Interviewer: The target is CST complex subunit TEN1, part of an assembly that helps maintain telomeres. Its sequence: MMLPKPGIYYLPWEVSAGQVPDGGTLRTFGRLCLYDVAESRVKLTAQHGSDEHELLVCTKLVEPFQAQEGSLYVVLGELEPQEDGGPVVKARVLTCVEGMNLPLLEQAIQEQRRYQQERSTGPQETAATDDTPDDCS
The binder is a nanobody, and the starting design reads: QVQLQESGGGLVQPGGSLRLSCAASGSVSTINITGWYRQAPGKQRELVAAITSGGVTYYADSVKGRFTISRDNAKNTVYLQMNSLKPEDTAVYYCTALSLEFVPFYWGQGTQVTVSS

Computed backbone of the complex, before any changes:
């Protein structure tokens, strides 16, 4: 069985800002505020500053789904455009992380992204004389 | 792919102490946050304490100053030291782990902590 494509972690407000390419695989989080059972759809929200950001998530691949309204969820899936609405994430994973501290989760995401960006930045020009960062023990 | 094994729960009198342990096995290098949740009868689960792989900690207001989370990386074990225990700390305590790479949230089976005279 092939491993699923690893999704890039985005903060919810980055998803709202359109930073995820159409069809892109993403991981993000939000608080479940509405579950439409008939349409197999949930709305996740996240507060950033004074703004509330929303994400629509299709639950068809993760049913049966027991929604806990008000709880925090982490989602992995592909962003699919909709003809009559905003894009929807077709969740392959939708996991309740109820009560997780959002600043801590954001911190962990930023730590992982920063590390990955530093490793995936092509030739860093570290061929300059900065070999002093090798003082690790 | 991560397994969590809790230990250290039990019955203790008010003012007493317990130390919970959570040993992780399997794909432990993918864990970004390890934490402890608790659920008291009739209440929702709440995060009590957590620690990131980078060492950043969180404590719920109700336990600050009384509980300490720590990690022993050599043993892949996270500890919750619980001091000055109160009856309202009575709950099932769950060790949890979050992997950002695969989005699974792993849970232990829970250990009962009962604070009673």
Where on the target does it sit?

Designer: On a mixed surface. One side is a helical stretch of the target, including Leu104, Leu105, Ala108, Ile109, Glu111 and Gln112. Beside it run strands with Arg27, Val74, Val75, Leu76, Val93 and Thr95, and a loop from Val97 to Asn101. In the nanobody, Leu100 in CDR3 reaches the target's Tyr9, Ala108, Ile109 and Gln112, while Phe105, also in CDR3, covers Val97 and Met100. Tyr58 in CDR2 lies against Asn101 and Leu104. Structures and swap effects alike are inferred by computer modelling; none is measured. Residues are numbered straight along each chain, not by an antibody scheme.

Interviewer: The first design pairs a CDR2 swap with a CDR3 swap, p.Tyr58Ile/p.Leu100His. What does it do to affinity for the target?

Designer: It lowers it, by a large predicted margin, so the starting design stays the incumbent. Before the swaps, the binder's Tyr58 touches target Asn101 and Leu104, and its Leu100 sits among Tyr9, Ala108, Ile109 and Gln112. Afterwards the model cannot place either new side chain reliably. Histidine is more polar than leucine, which may suit that largely greasy patch poorly, but the pair doesn't show which swap does the harm.

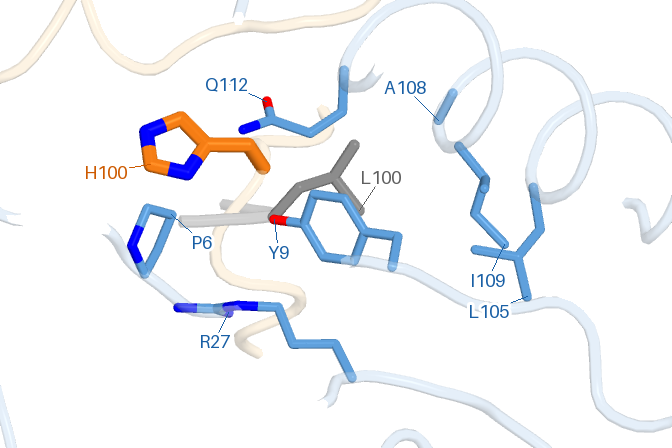
Close-up of p.Leu100His, with the old side chain in gray, the new one in orange and target residues, including Tyr9, Ala108 and Ile109, in blue. Only one of the repeated predictions is pictured each time, with dashes for its possible hydrogen bonds; only those that persist from model to model count as bonds in the text.

Interviewer: Now position 58 by itself. True or false: relative to the incumbent, p.Tyr58Ser would favor binding to the target.

Designer: False; binding is predicted to be roughly unaffected, and the incumbent stays. The binder's tyrosine rests against target Asn101 and Leu104. The much smaller serine still touches Leu104 and trades its contact with Asn101 for a hydrogen bond to it. That polar bond probably makes up for the lost bulk.

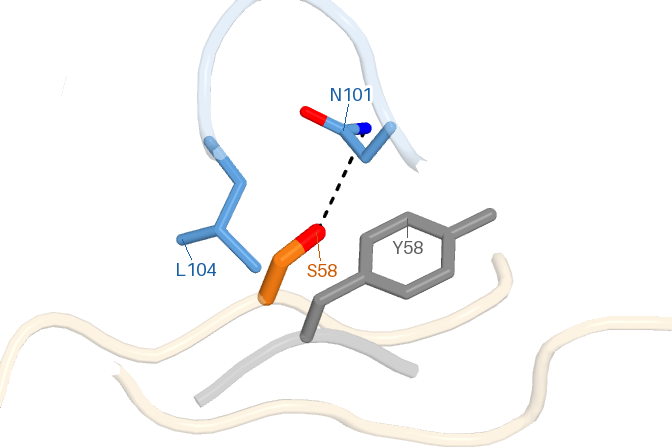
Close-up of p.Tyr58Ser, with target residues Asn101 and Leu104.

Interviewer: Next comes p.Ser29Phe/p.Phe102Tyr, one swap in CDR1 and one in CDR3. Would you expect it to destabilise the binder–target complex?

Designer: No, the complex is likely stabilised, by a plain margin, and this design becomes the incumbent. Position 29 of the binder has no lasting target contact with either side chain. At 102, phenylalanine only grazes target Arg27 and Leu76, whereas tyrosine lies against Leu3 and Pro4. That new contact may help, but the swaps arrive together, so neither can claim the gain.

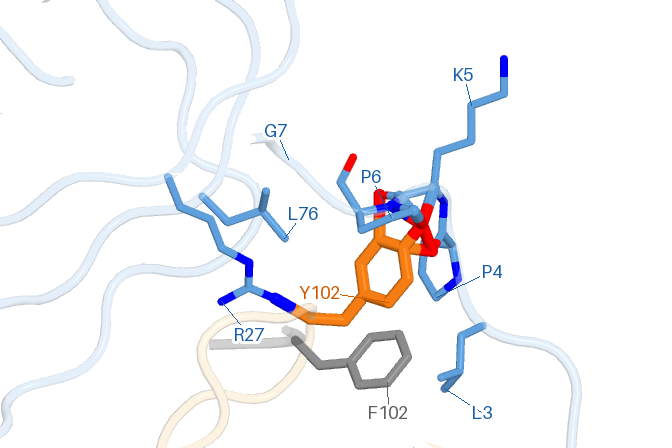
Close-up of p.Phe102Tyr, with target residues including Leu3, Pro4, Arg27 and Leu76.

Interviewer: Building on that, p.Asn32Asp/p.Phe105Leu changes CDR1 and the far end of CDR3. If it were made, would binding to the target suffer?

Designer: No, it is predicted to hold about steady, and the incumbent is kept. Position 32 of the binder brushes target Ala108 and Gln112 before and after. Phe105 covers Val97 and Met100, and leucine gives up that steady contact. Elsewhere, the binder's Val103 settles against target Arg27, which may offset the loss.

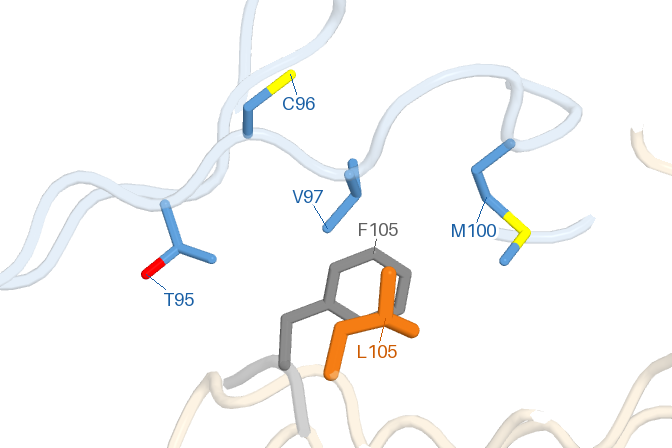
Close-up of p.Phe105Leu, with target residues Thr95, Cys96, Val97 and Met100.

Interviewer: Same position, different chemistry: p.Phe105Arg, alone. What does it do to affinity for the target?

Designer: It lowers it, and the predicted drop is large. The incumbent stands. The binder's phenylalanine sits on target Val97 and Met100, both hydrophobic. With arginine there, the model finds no dependable placement. The likely reason is charge: a greasy spot that puts up with leucine in the previous design has little to offer a positively charged side chain.

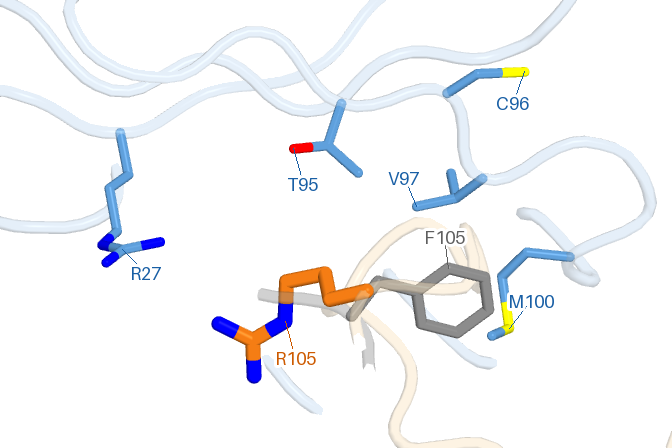
Close-up of p.Phe105Arg, the variant laid onto the earlier design's pose, with target residues including Val97 and Met100.

Interviewer: Back to CDR2. True or false: relative to the incumbent, p.Tyr58His would favor binding to the target.

Designer: False; binding is expected to be much the same, so nothing is carried forward. Histidine keeps the tyrosine's contacts with target Asn101 and Leu104 and adds a hydrogen bond to Asn101. It is a smaller aromatic ring that is also polar, which probably lets it serve both neighbors.

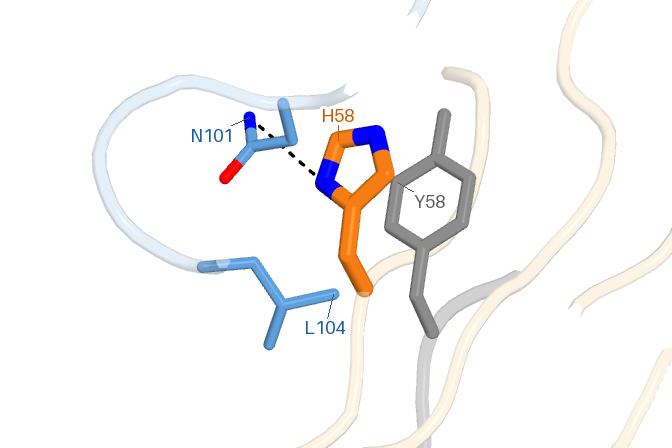
Close-up of p.Tyr58His, with target residues Asn101 and Leu104.

Interviewer: Then p.Tyr58Thr/p.Tyr102Phe, which also returns position 102 to its starting residue. Would you expect it to destabilise the binder–target complex?

Designer: Yes, the complex is likely destabilised, plainly though not drastically. The incumbent remains. Threonine at 58 still meets target Leu104 but loses Asn101. Phenylalanine at 102 drops the contacts with Leu3 and Pro4 and merely skims Arg27. The binder's Tyr37, in the framework, also loses its hydrogen bond to the backbone of target Glu98. Fewer contacts fit a weaker prediction, but the blame can't be divided between the two swaps.

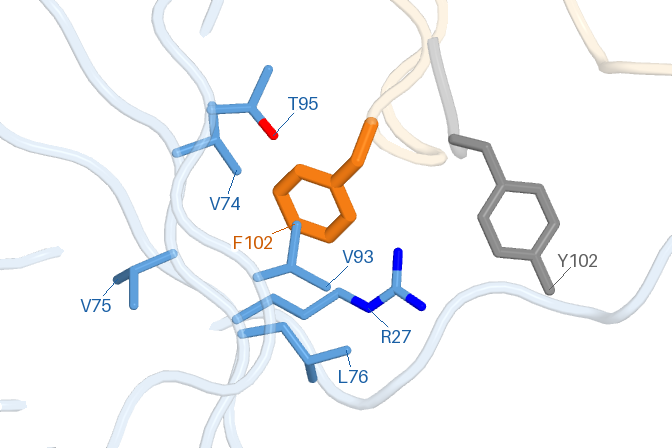
Close-up of p.Tyr102Phe, the old binder laid onto the new pose, with target residues including Arg27, Leu76 and Val93.

Interviewer: If p.Tyr58Asn were made on its own, would binding to the target suffer?

Designer: Yes, binding is predicted to suffer, by a plain margin, and the incumbent holds its place. Asparagine only just reaches target Asn101 and loses Leu104 altogether. The binder's Leu47, a framework residue, also comes away from Met100. Asparagine is polar and short, so it probably replaces little of what the tyrosine gives. Serine is small too, but in its model it keeps Leu104 and bonds to Asn101.

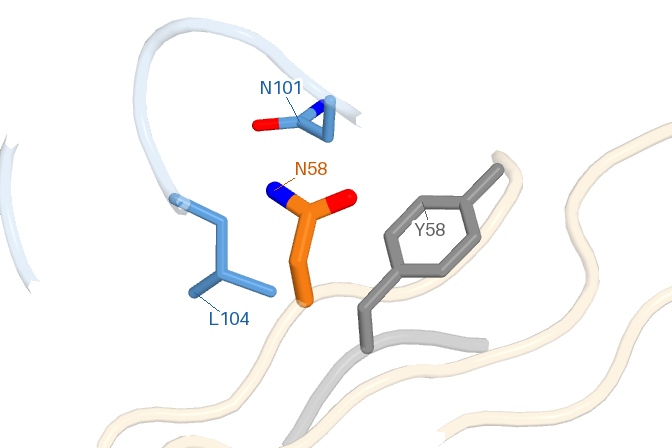
Close-up of p.Tyr58Asn, with target residues Asn101 and Leu104.

Interviewer: What does p.Phe29Tyr, in CDR1, do to affinity for the target?

Designer: It leaves it about unchanged, as predicted, so the incumbent keeps its phenylalanine. Neither side chain has a steady target contact at 29, which fits the flat result. Two contacts do vanish elsewhere: the binder's Tyr37 loses its hydrogen bond to the backbone of Glu98, and its Tyr102 moves off Leu3. Neither loss seems to cost much here.

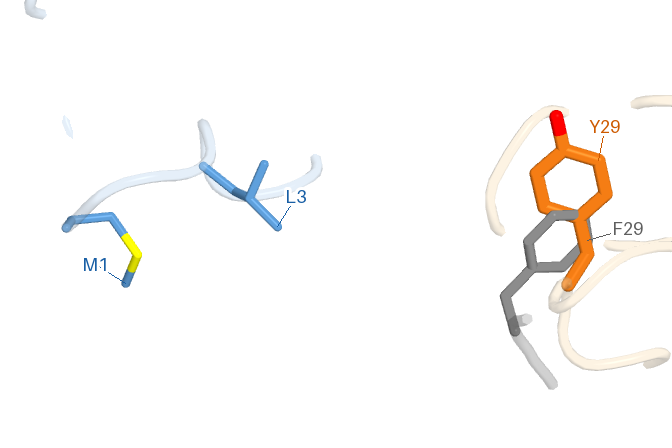
Close-up of p.Phe29Tyr, with target residues Met1 and Leu3.

Interviewer: Now a CDR3 proline that makes no steady target contact. True or false: relative to the incumbent, p.Pro104Glu would favor binding to the target.

Designer: True, and the predicted gain is large. This design is the new incumbent. The glutamate itself makes only slight contact with target Thr95. More changes around it: the binder's Val103 now lies against Arg27, Leu100 gains a backbone hydrogen bond to Tyr9, and Tyr37 touches Glu98, while Tyr102 lets go of Leu3. A negative charge may suit a neighborhood that includes the positively charged Arg27, but the model shows no direct contact between them, so the size of the gain is only partly explained.

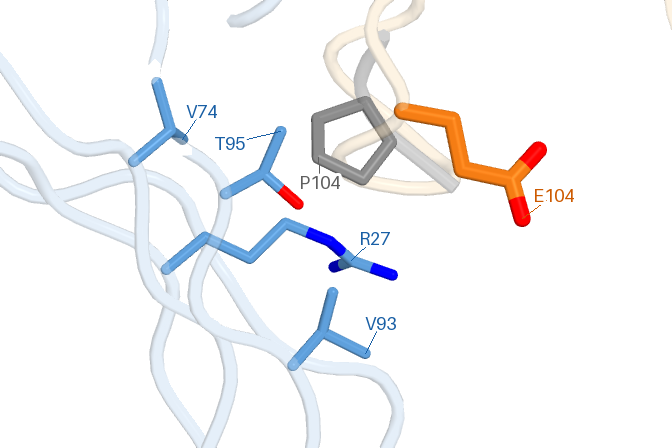
Close-up of p.Pro104Glu, with target residues Arg27, Val74, Val93 and Thr95.

Interviewer: With glutamate in place, p.Gly54Asn/p.Tyr58Trp makes two swaps in CDR2. Would you expect it to destabilise the binder–target complex?

Designer: No, complex stability likely stays about the same, and the incumbent is retained. Gly54 gives up its backbone hydrogen bond to target Glu111, and asparagine just skims Gln107 and Glu111. Tryptophan keeps Asn101 but not Leu104. The binder's Tyr37 and Thr52 lose some contacts too, while Leu100 picks up Gln112. On contacts alone I'd expect a cost, so they don't really account for the steady result. Tryptophan's large aromatic surface may compensate.

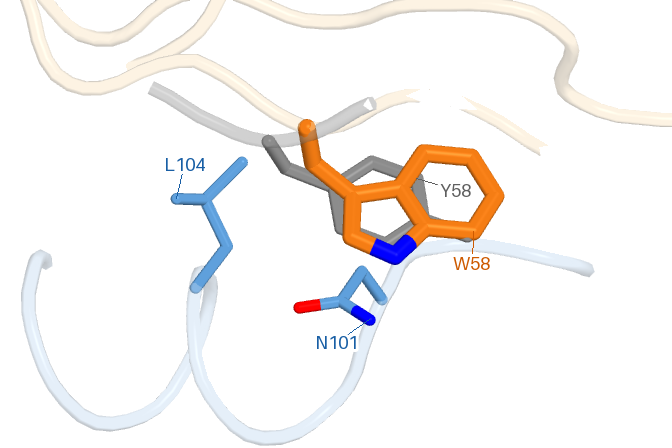
Close-up of p.Tyr58Trp, with target residues Asn101 and Leu104.

Interviewer: Another CDR2 pair, p.Gly55Pro/p.Tyr58Glu. If it were made, would binding to the target suffer?

Designer: Yes, binding is predicted to suffer badly, so the incumbent stays. Glutamate keeps the contacts with target Asn101 and Leu104 and even adds a hydrogen bond to Asn101. Position 55 has no steady contact either way. The visible losses are elsewhere: the binder's Ile33 leaves Leu105, Tyr37 leaves Glu98 and Leu47 leaves Met100. The local contacts don't explain so large a drop. The new negative charge is one suspect, but the proline comes with it and may share the blame.

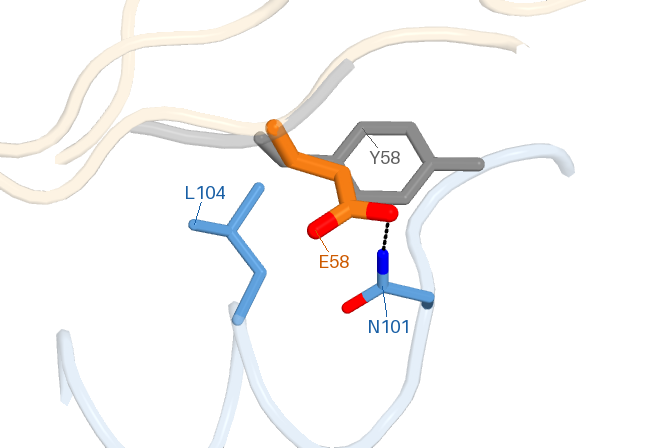
Close-up of p.Tyr58Glu, with target residues Asn101 and Leu104.

Interviewer: What does p.Ser53Thr/p.Leu100Gln, across CDR2 and CDR3, do to affinity for the target?

Designer: It lowers it, by a plain predicted margin. The incumbent is unchanged. Ser53 hydrogen-bonds to target Glu111, and threonine merely grazes it. Glutamine at 100 still touches Tyr9, Ala108 and Ile109, but the backbone hydrogen bond there shifts from Tyr9 to Arg27. The binder's Tyr37 and Leu98 also lose contacts, with Glu98 and Val97. Polar glutamine is probably a poorer match than leucine for Ala108 and Ile109, though the pair leaves that unproven.

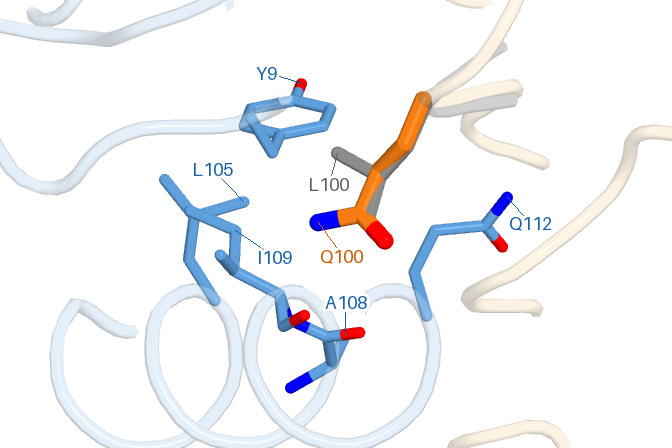
Close-up of p.Leu100Gln, with target residues including Tyr9, Ala108 and Ile109.

Interviewer: True or false: relative to the incumbent, p.Tyr102Leu would favor binding to the target.

Designer: False; binding is predicted to be about unaffected, and the tyrosine is kept. In the incumbent, Tyr102 has already let go of Leu3 and only skims target Val93. Leucine does the same. With so little contact to lose, the side chain's identity probably matters little here.

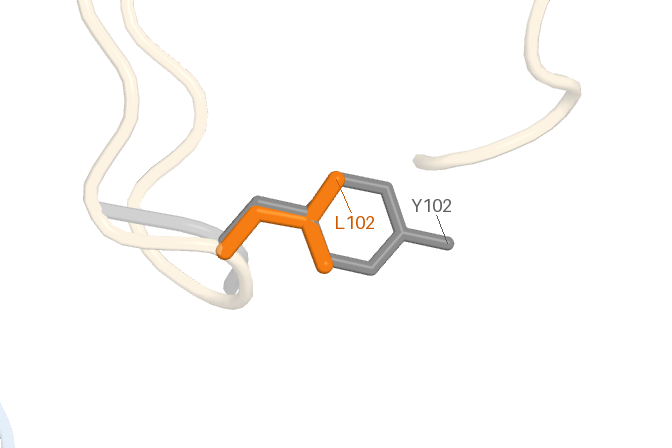
Close-up of p.Tyr102Leu, where no target residue is close enough to be drawn.

Interviewer: Next is p.Thr52Ser/p.Leu98Gln, one swap in CDR2 and one in CDR3. Would you expect it to destabilise the binder–target complex?

Designer: Yes, the complex is likely destabilised, and severely. The incumbent stays. Serine keeps the hydrogen bond to target Glu111 but loses threonine's contact with Leu104 and Ala108. Glutamine at 98 replaces leucine's firm hold on Val97 with light touches on Val74, Val97 and Met100. Three other binder residues, Asn32, Tyr58 and Val103, each lose a contact as well. Both swaps remove hydrophobic surface, a likely cause, but their shares can't be separated.

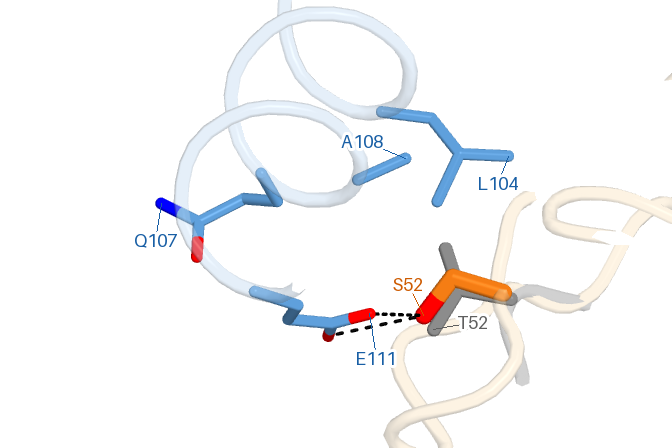
Close-up of p.Thr52Ser, with target residues Leu104, Gln107, Ala108 and Glu111.

Interviewer: If p.Tyr58Asp/p.Leu100Pro were made, would binding to the target suffer?

Designer: Yes, the prediction is that it would suffer greatly, and the incumbent is untouched. Tyr58 gives up target Asn101 and Leu104, and Leu100 gives up Tyr9, Ala108 and Ile109. Neither replacement can be placed with any confidence. Aspartate is small and charged where the tyrosine is large and aromatic, a probable handicap, but the proline may matter as much or more.

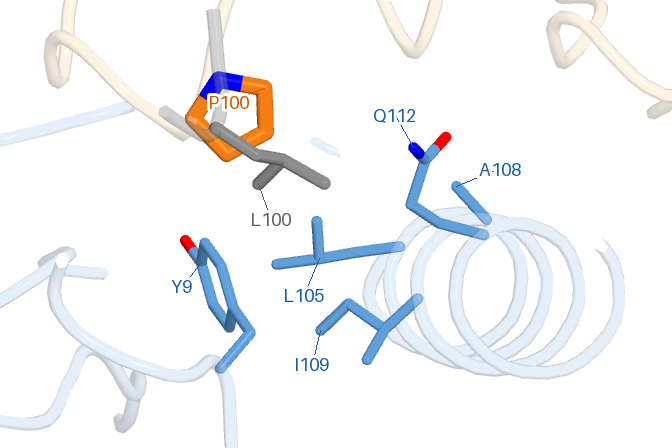
Close-up of p.Leu100Pro, with target residues including Tyr9, Ala108 and Ile109.

Interviewer: And p.Ser53Asn in CDR2, alone: what does it do to affinity for the target?

Designer: It leaves it about unchanged, by prediction, so the incumbent stands. Serine's hydrogen bond to target Glu111 fades to a light touch from asparagine, and the binder's Tyr37 loses its contact with Glu98. That hydrogen bond probably contributes little by itself.

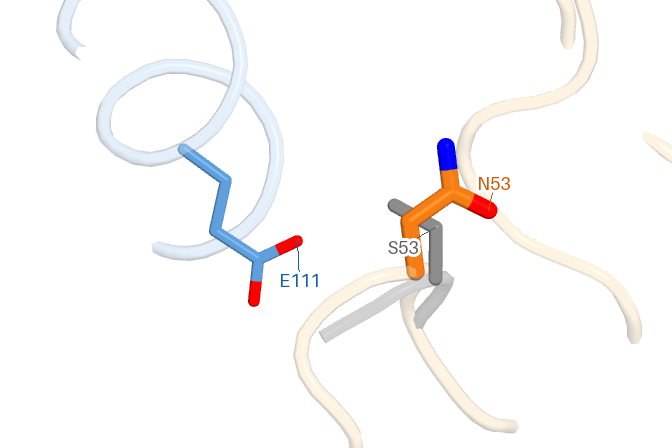
Close-up of p.Ser53Asn, with target residue Glu111.

Interviewer: So which design ends up best?

Designer: The one carrying p.Ser29Phe/p.Phe102Tyr/p.Pro104Glu, predicted to be far better than the start. Its sequence: QVQLQESGGGLVQPGGSLRLSCAASGSVFTINITGWYRQAPGKQRELVAAITSGGVTYYADSVKGRFTISRDNAKNTVYLQMNSLKPEDTAVYYCTALSLEYVEFYWGQGTQVTVSS

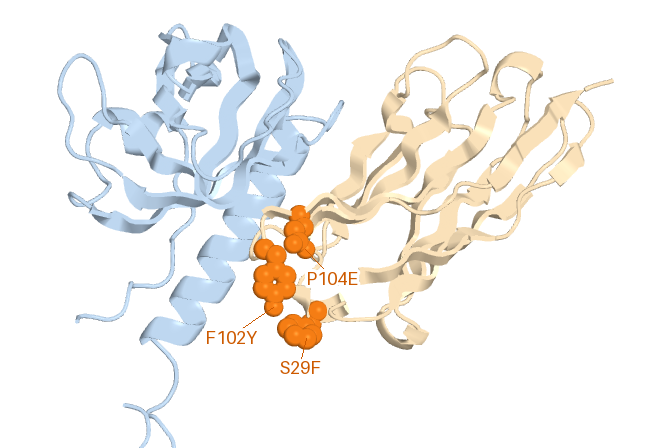
The whole final complex, target in pale blue and binder in pale orange, with the side chains that differ from the start as orange spheres.

Interviewer: What, then, does this target want from a binder?

Designer: The predictions favor a hydrophobic core with polar support at its edges. Binder position 100 seems to want leucine against target Tyr9, Ala108 and Ile109: histidine, glutamine and proline all appear in losing designs, though always beside another swap. Position 105 favors a hydrophobic side chain over Val97 and Met100. Leucine holds steady there, in a pair, while arginine alone is very costly. Leu98 on Val97 and Thr52 on Leu104 and Ala108 look worth keeping, on the evidence of one joint loss.

At 58, facing Asn101 and Leu104, tyrosine, serine and histidine are predicted to be about equal, and tryptophan holds up in a pair. Asparagine is worse by itself. Isoleucine, threonine, aspartate and glutamate all sit in losing pairs, so they are best avoided but not individually condemned.

Glutamate at 104, near the strand residues Arg27 and Thr95, is the clearest single gain. Positions 29, 53 and 102 look more forgiving: tyrosine at 29, asparagine at 53 and leucine at 102 each change little. The main things to avoid are a positive charge at 105 and polar replacements or proline in the greasy patch around 100, the second with more doubt than the first.